Engineer: This site combines a broad, greasy surface with arginines at one edge, so a binder must bury hydrophobic side chains while satisfying nearby charges. The target is a DUF1997 domain-containing protein from Cyanophyceae.

Target sequence: MNAQFHATQSIDLAVPELSIPVQHYLRQPRRLVNALMDSSRVEMLGQNEFRFKMRPLRFLSLSLQPIVDLRVEADAQGTIYLKSINCDVLGIDALKKHFHLDLEGYLSPVLVAGQTRLDGNADLQVSVNIPPMLWLTPKALVESTGNTLLKSILMTIKQRLTHQLLADYREWVSDQLSENERIAQTSTNTQQLAPKGSLS

Starting 82-residue minibinder: REEMYRDFSRVFKKFERLDPGAPEEFARLLKKYGGYFTPEERRSYFYLFLVLVVLVYIYFDFKDDDDFDLDLDDDFAFLLDL

Here is the predicted structure of the unmutated complex.
């Protein structure tokens, strides 16, 4: 028998009008992951695959570390797609057979009434394979509790995304403008020091 | 029994509110009522306990709340036997 927990969360976020459009920023999955999470908690598994490691939770003689492996990809239009590959709680192998997590989501730049916005959705499902113990605790109560916990998690992620992503976008644009000024300065100095015929 | 049902329902509501004391209270109920469960039922409640604790911990970890702490002392060592 499986208890099923499910929550969804949508996002609709105004984007500041900066000199570089947000769709270019969104095509950098690694940067987006690092903006949302501390880099010490993120392990690269592949080009678009990341392991998110929570801090270990310790109690009794157990040390439990939740991990989620995510594929994070961007398309040419700047839409970010997110899909869980694997979920595990390190430190208790028996739990893996009874626990499954599925996270899917997207975040897309859209134009609404002449303004750029970010439109997105996340869908989080958790299933727990539990033998029938539920005559003491109704399945509906267990699932209501789980649904509420997943909703709270998604709302916290949404709040973090709302703040951290836009702050990082502004910082990224600022860094790009400074880098362009540095490159232009370097190119001017190089032309002064390196005659034109030596560049071919 | 009605007392047992009421006690577990109260603790599940604490989990819903993200009360940081909910995991310890759940563990107390497993100790208090464990004698009414078969070994398979005790193990099922323990896995449910672990899932709920992990979900709460994930919430506080994303909140960057370093103050969340689950401190179960030796009185709860029976959980390792489930």
């Amino acid at each position: 028998m499986n208890a099923q927990f499910h929550a969804t969360q949508s996002i609709d976020l105004a984007v500041p009008e900066l000199s570089i459009p947000v769709q270019h920023y969104l095509r950098q999955p690694r940067r987006l992951v690092n903006a949302l999470m501390d880099s010490s908690r993120v392990e690269m598994l592949g080009q678009n695959e990341f392991r998110f490691k929570m801090r270990p939770l310790r109690f009794l003689s157990l040390s439990l570390q939740p991990i989620v492996d995510l594929r994070v990809e961007a398309d040419a239009q700047g839409t970010i797609y997110l899909k869980s590959i694997n979920c595990d709680v390190l430190g208790i192998d028996a739990l893996k057979k009874h626990f499954h997590l599925d996270l899917e989501g997207y975040l897309s730049p859209v134009l609404v009434a002449g303004q750029t916005r970010l439109d997105g959705n996340a869908d989080l499902q958790v299933s727990v394979n539990i033998p029938p113990m539920l005559w003491l605790t109704p399945k509906a109560l267990v699932e209501s509790t789980g649904n509420t916990l997943l909703k709270s998690i998604l709302m916290t992620i949404k709040q973090r995304l709302t703040h951290q992503l836009l702050a990082d976008y502004r910082e990224w644009v600022s860094d790009q403008l400074s880098e362009n000024e540095r490159i232009a300065q370097t190119s001017t100095n190089t032309q002064q020091l390196a005659p034109k015929g030596s560049l071919s | 029994r009605e007392e047992m049902y009421r006690d577990f329902s109260r603790v599940f509501k604490k989990f819903e509110r993200l009360d940081p004391g909910a995991p310890e209270e759940f563990a107390r109920l497993l100790k208090k009522y464990g004698g009414y469960f078969t070994p398979e039922e005790r193990r099922s409640y323990f896995y449910l306990f672990l899932v709920l604790v992990v979900l709460v911990y994930i919430y506080f970890d994303f909140k960057d709340d370093d103050d969340f702490d689950l401190d179960l002392d030796d009185d709860f060592a029976f959980l390792l036997d489930l």

Analyst: Every structure and binding effect here is inferred by computation, not observed. Each candidate makes substitutions in the best binder so far, called the baseline.

Engineer: Are E41R, V53A, D65E and L72V together likely to hurt the interaction?

Analyst: No, predicted binding stays about the same, and the baseline stands. Binder R41 and E65 gain hydrogen bonds to target L134 and R55, respectively, and V72 reaches target L60, while A53 loses a marginal contact. Extra contacts need not add up to an advantage.

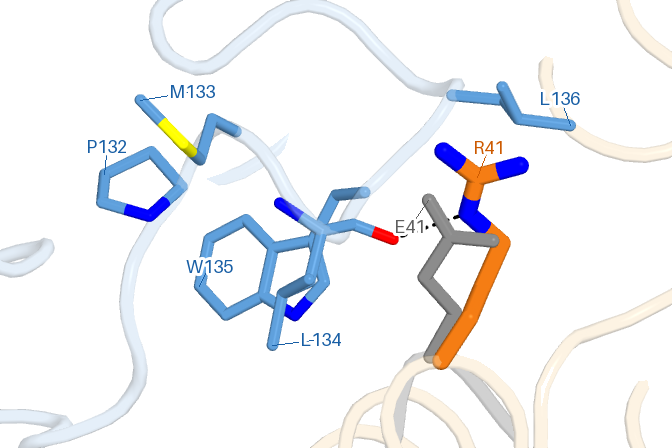
E41R near target M133, L134, W135 and L136, with the old side chain gray, the new one orange and target residues blue. Each close-up shows one of several predicted models, with close polar atoms joined by dashes; the discussion ignores those that don't recur across predictions.

Engineer: Does F15T with F62D strengthen binding?

Analyst: No, predicted binding weakens. Binder F62 rests against target M37, M54 and I157. Aspartate leaves both methionines and pairs with target R160, which loses its salt bridge to binder D64. Lost hydrophobic burial is a plausible cost, although T15, now against target T145 and L149, may contribute.

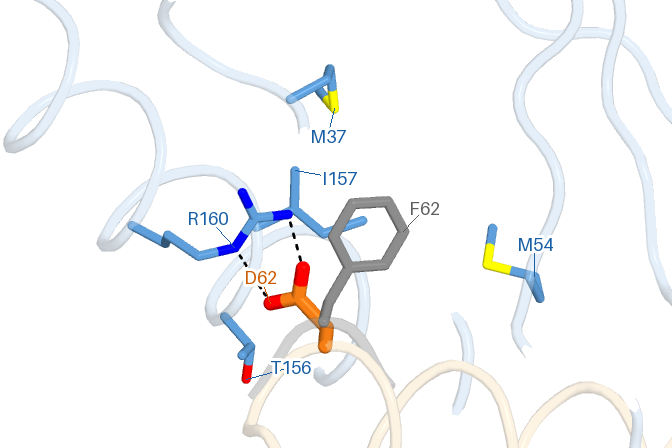
F62D beside target M37, M54, I157 and R160.

Engineer: How does the F62Y, L72F candidate stack up against the baseline?

Analyst: Roughly level in predicted binding, so it is not kept. Binder Y62 also leaves the methionines, but retains target I157 and hydrogen-bonds to the backbone of target L36, perhaps compensating. Binder F72 covers target F59 as leucine does.

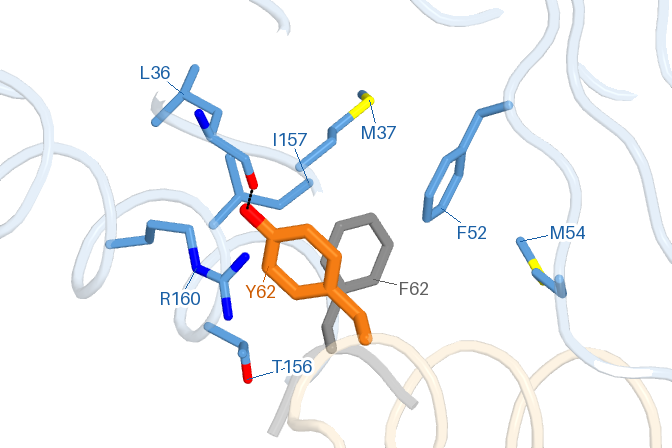
F62Y among target L36, M37, M54, I157 and R160.

Engineer: What do F62L and L80I do to affinity?

Analyst: Nothing meaningful is predicted, and neither is adopted. Binder L62 keeps target I157 and the backbone hydrogen bond to target R160, while I80 holds target L60 but loses target L62. The methionine contacts therefore seem dispensable when a sizeable, uncharged side chain remains.

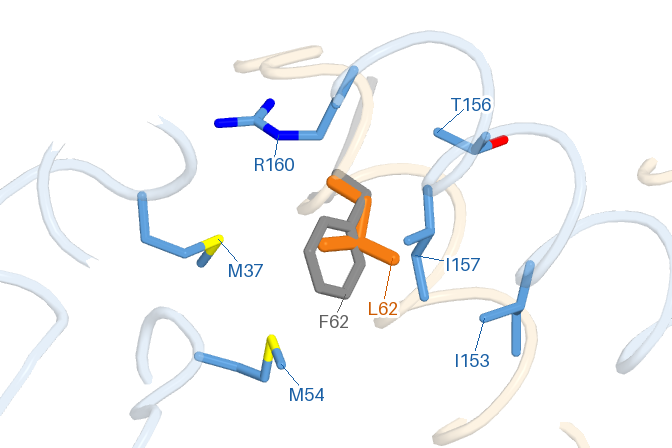
F62L near target M37, M54, I157 and R160.

Engineer: Is E16Q with Y57H likely to be harmful?

Analyst: No, it is predicted to help, and becomes the baseline. Binder H57 keeps a hydrogen bond to the backbone of target R55, drops the one to P56 and reaches target P66. Binder I58 also meets that proline, and D61 engages target R55 more fully. Binder Q16 still bonds to target T145 but releases S144. The smaller ring may let the helix settle, though removing glutamate's charge could also matter.

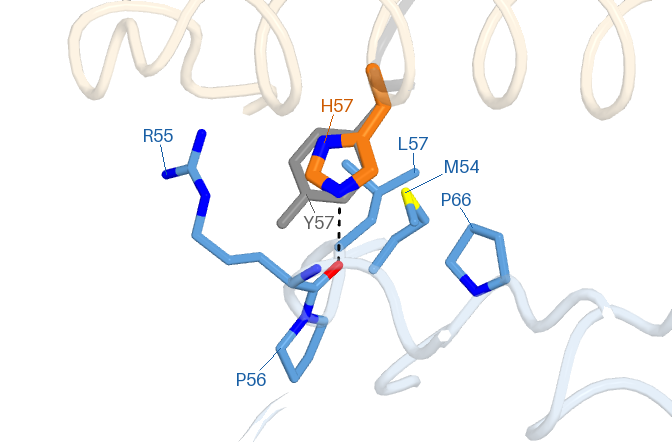
Y57H beside target R55, P56, L57 and P66.

Engineer: Is the S44V, Y45W, V54L, F62P candidate affinity-enhancing, affinity-reducing or neutral?

Analyst: Affinity-reducing, by prediction. Binder W45 loses target M133 and L136, L54 loses target P66, and P62 keeps only its backbone bond to target R160. Binder V44 adds target L134. Proline may also strain the helix, but the causes cannot be separated.

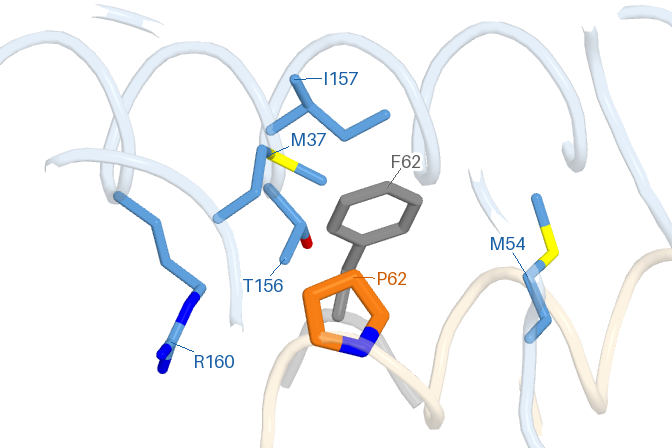
F62P near target M37, M54, I157 and R160.

Engineer: Would F15T with Y47D hurt the interaction?

Analyst: Yes, it is expected to. Binder Y47 lies across target A94, L95 and H98, whereas aspartate hardly reaches this patch. A short, charged group probably replaces the ring poorly. Binder T15 again meets target T145 and L149, and its share remains unknown.

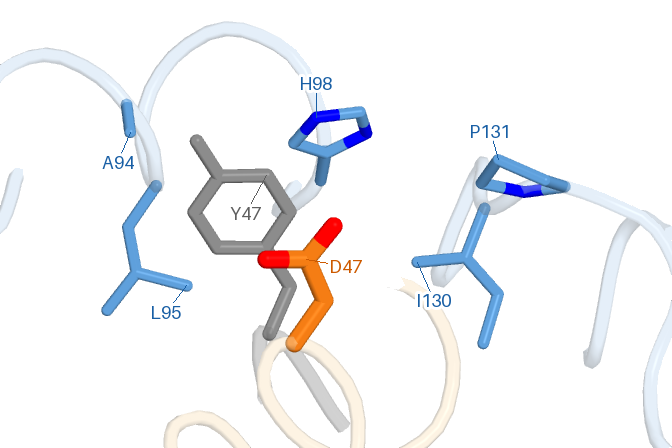
Y47D beside target A94, L95 and H98.

Engineer: Do Y5R and V51I strengthen binding?

Analyst: No, modelled binding is about the same, so the baseline stays. Binder R5 trades target P138 for L136 and a hydrogen bond to the W135 backbone. Binder I51 trades target F99 for L95 while keeping V128. Both look like even exchanges, though opposing effects could cancel.

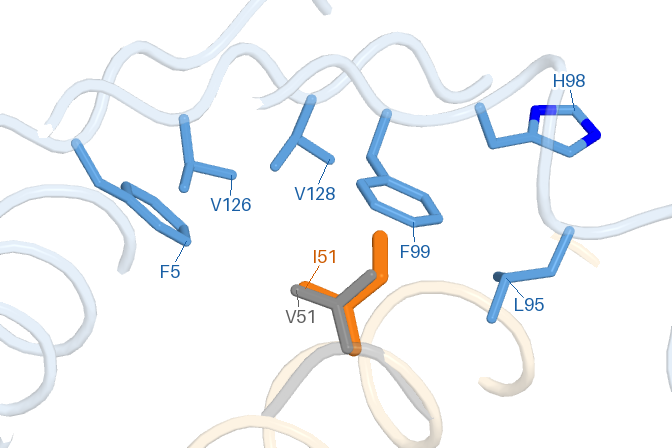
V51I among target L95, F99 and V128.

Engineer: How does the E41D, L48F, F49Y, L52T candidate compare with the baseline?

Analyst: Behind it in predicted binding. Binder F48 adds target V128 and Y49 keeps target F59, but D41 withdraws from target P131 and M133, and T52 has no stable partner. Binder L55 and V56 lose target F5 and L149, respectively, suggesting that their helix sits less snugly.

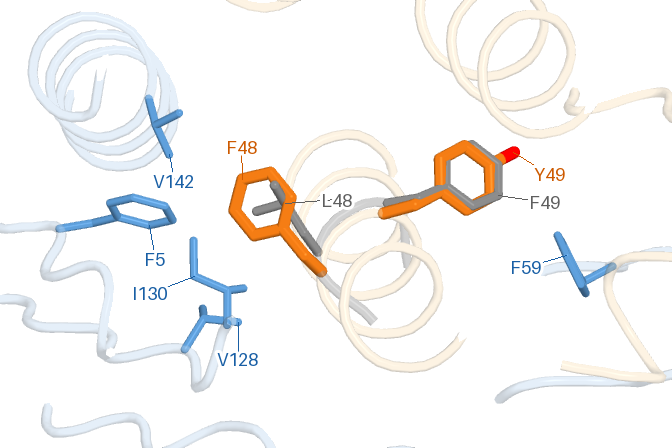
L48F and F49Y with target F59, V128, I130 and V142.

Engineer: What do R1D, G21D, E41Q and V51I do to affinity?

Analyst: They raise predicted affinity, and all enter the baseline. Binder I51 now reaches target L95 while retaining F99 and V128, so its extra carbon may fill hydrophobic space. Binder Q41 shifts from target P131 and M133 to L134, and neither aspartate makes lasting contact. Since V51I gives no gain alongside Y5R, it cannot take sole credit.

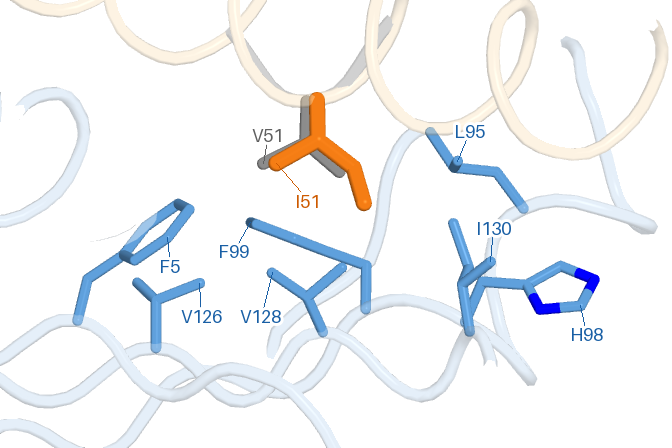
V51I near target L95, F99, V128 and I130.

Engineer: Are G35D and L52F likely to be harmful?

Analyst: No, they are predicted to be neutral and are not kept. Binder L52 only grazes target F5 and L149, whereas phenylalanine settles against both and T145. However, binder V56 loses target L149, possibly offsetting that. Binder D35 stays off the interface.

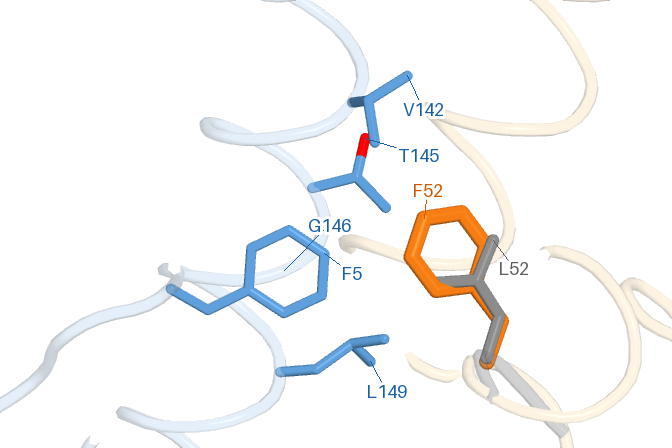
L52F beside target F5, T145 and L149.

Engineer: How would you classify the F15T, L48Y, L72F, L79G candidate?

Analyst: Strongly affinity-reducing in the predictions. Binder F72 and G79 let go of the target's F59 and L60 patch, and binder L70 and L80 lose contacts too. That flank plausibly matters more than T15's contacts with target T145 and L149, or Y48's new bond to the backbone of target V142. The tyrosine also brings a hydroxyl into greasy surroundings.

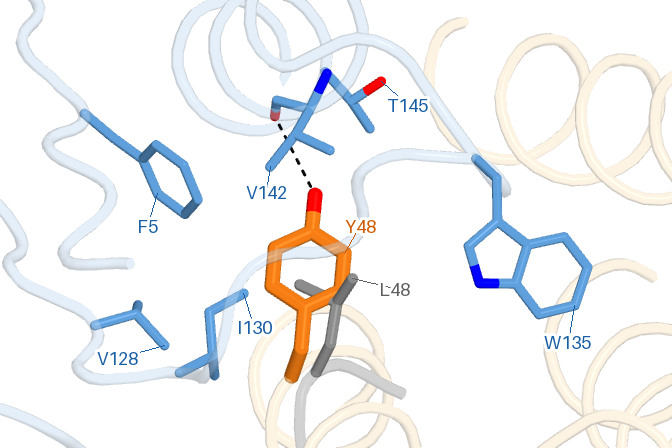
L48Y among target F5, I130, W135 and V142.

Engineer: Are I51K, L52I, L55F and D61N likely to hurt the interaction?

Analyst: Yes, the predicted loss is large. Binder N61 forfeits the salt bridges to target R41 and R55. Binder K51 finds backbone hydrogen bonds but loses target F99 and puts charge in a hydrophobic patch. Binder F55 trades target F5 and L149 for F99 and V126, and I52 makes no stable contact. Either charge change could be costly.

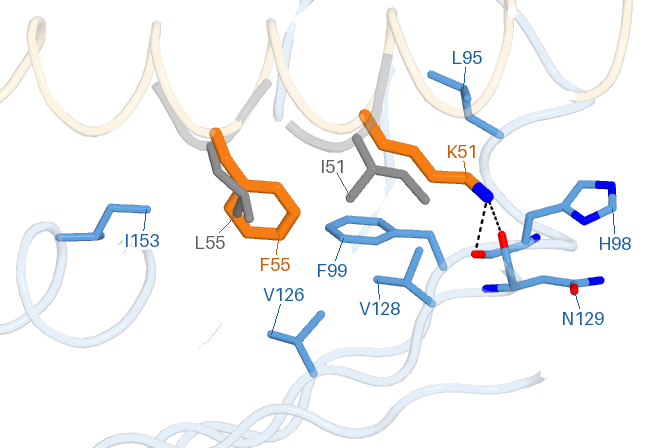
I51K and L55F with target L95, H98, F99, V126 and I153.

Engineer: Does S44G with L52F strengthen binding?

Analyst: No, computed binding holds steady, and so does the baseline. Binder G44 gives up target L134. Binder F52 again engages target F5, T145 and L149 while binder V56 loses that leucine, supporting the idea that added bulk merely redistributes contact.

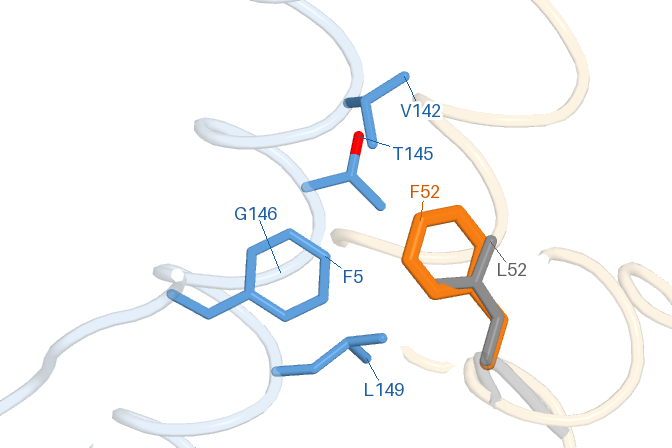
L52F near target F5, V142, T145 and L149.

Engineer: Where does the F12L, L48V, L55F, D66R candidate stand against the baseline?

Analyst: Behind it, by prediction. The smaller binder L12 loses target T137, and V48 scarcely reaches target V142. Binder R66 replaces a salt bridge to target R55 with a like charge. Binder F55 adds target V126 and G146, apparently without making up the difference.

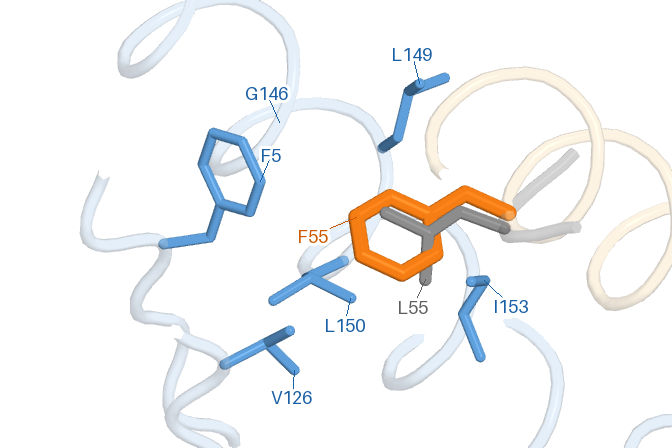
L55F among target F5, V126, L149, L150 and I153.

Engineer: What do F12R, V54L, D66E and L72K do to affinity?

Analyst: They lower predicted affinity sharply. Binder R12 loses target T137 and V142, and K72 leaves target F59 and L60, consistent with charges suiting these patches poorly. Binder L54 again loses target P66. Binder E66 keeps its charge yet loses target R55, so side-chain length may matter there.

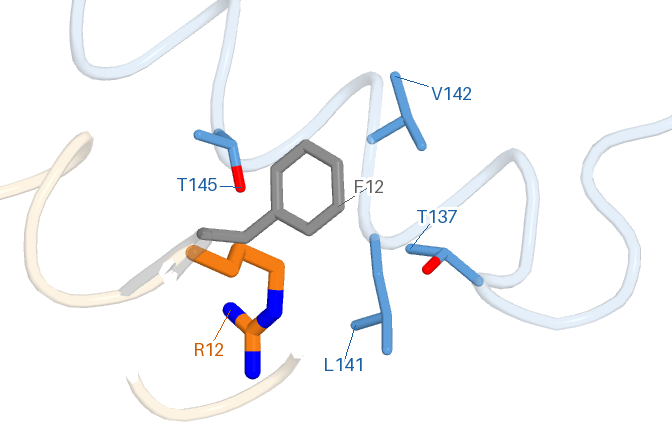
F12R beside target T137, L141, V142 and T145.

Engineer: Is F62L with D81E likely to be harmful?

Analyst: No, it is expected to be neutral, leaving the baseline unchanged. Binder L62 again releases the target methionines while keeping target I157 and the backbone bond to R160. Binder position 81 has no regular target partner with either acid.

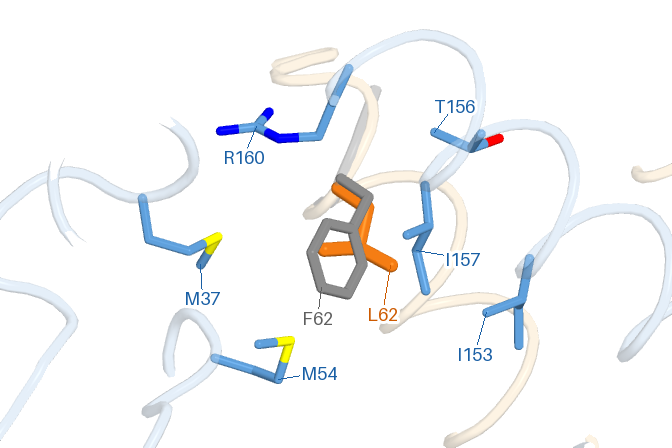
F62L beside target M37, M54, I157 and R160.

Engineer: Does the Y5H, F76Y candidate count as enhancing, reducing or neutral?

Analyst: Neutral for predicted affinity, and it is not adopted. Binder H5 moves from target P138 to L136, hydrogen-bonding to its backbone, while either ring at binder position 76 only brushes target L60. Both positions appear tolerant.

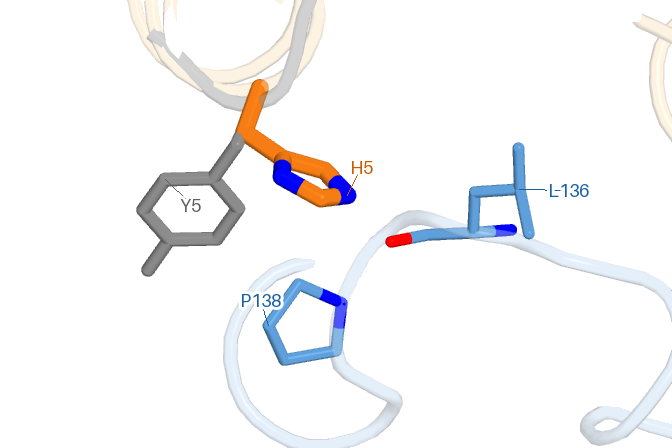
Y5H near target L136 and P138.

Engineer: Which design is best overall?

Analyst: The one carrying R1D, E16Q, G21D, E41Q, V51I and Y57H. It is predicted to bind better than the start, with a confidently modelled interface.

Final sequence: DEEMYRDFSRVFKKFQRLDPDAPEEFARLLKKYGGYFTPEQRRSYFYLFLILVVLVHIYFDFKDDDDFDLDLDDDFAFLLDL

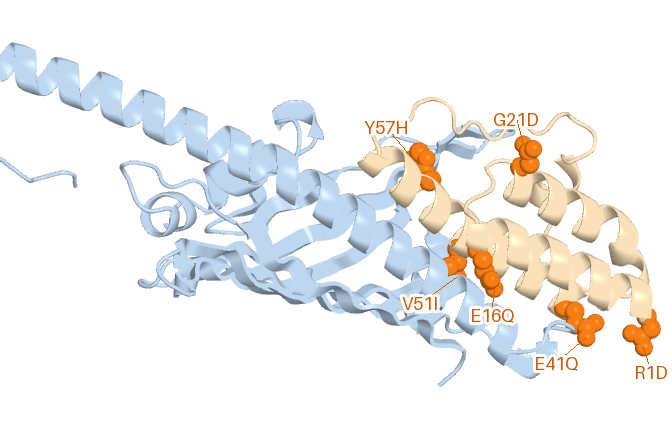
The whole final complex, with the target pale blue, the binder pale orange and side chains that differ from the start as orange spheres.

Engineer: What does this target want from a binder?

Analyst: The predictions favor a helix with a closely fitted hydrophobic face: aromatic Y47 and aliphatic L48, I51, V54, L55 and I58 on the binder. Flanking it, binder F12 covers target L141 and V142, and leucines 70, 72, 79 and 80 cover the patch around target F59 and L60. Binder aspartates 61, 64 and 66 answer target R41, R55 and R160. Binder H57 and Q16 are favored as a pair, and position 62 accepts phenylalanine, tyrosine or leucine.

Because the substitutions come in groups, individual blame is uncertain. Still, the predictions disfavor candidates that put charge at binder positions 12, 47, 51, 62 or 72, lose the aspartate at 61 or 66, resize 48, 54 or 55, or introduce T15, P62 or G79. They favor keeping the hydrophobic cover and salt bridges intact over simply adding contacts.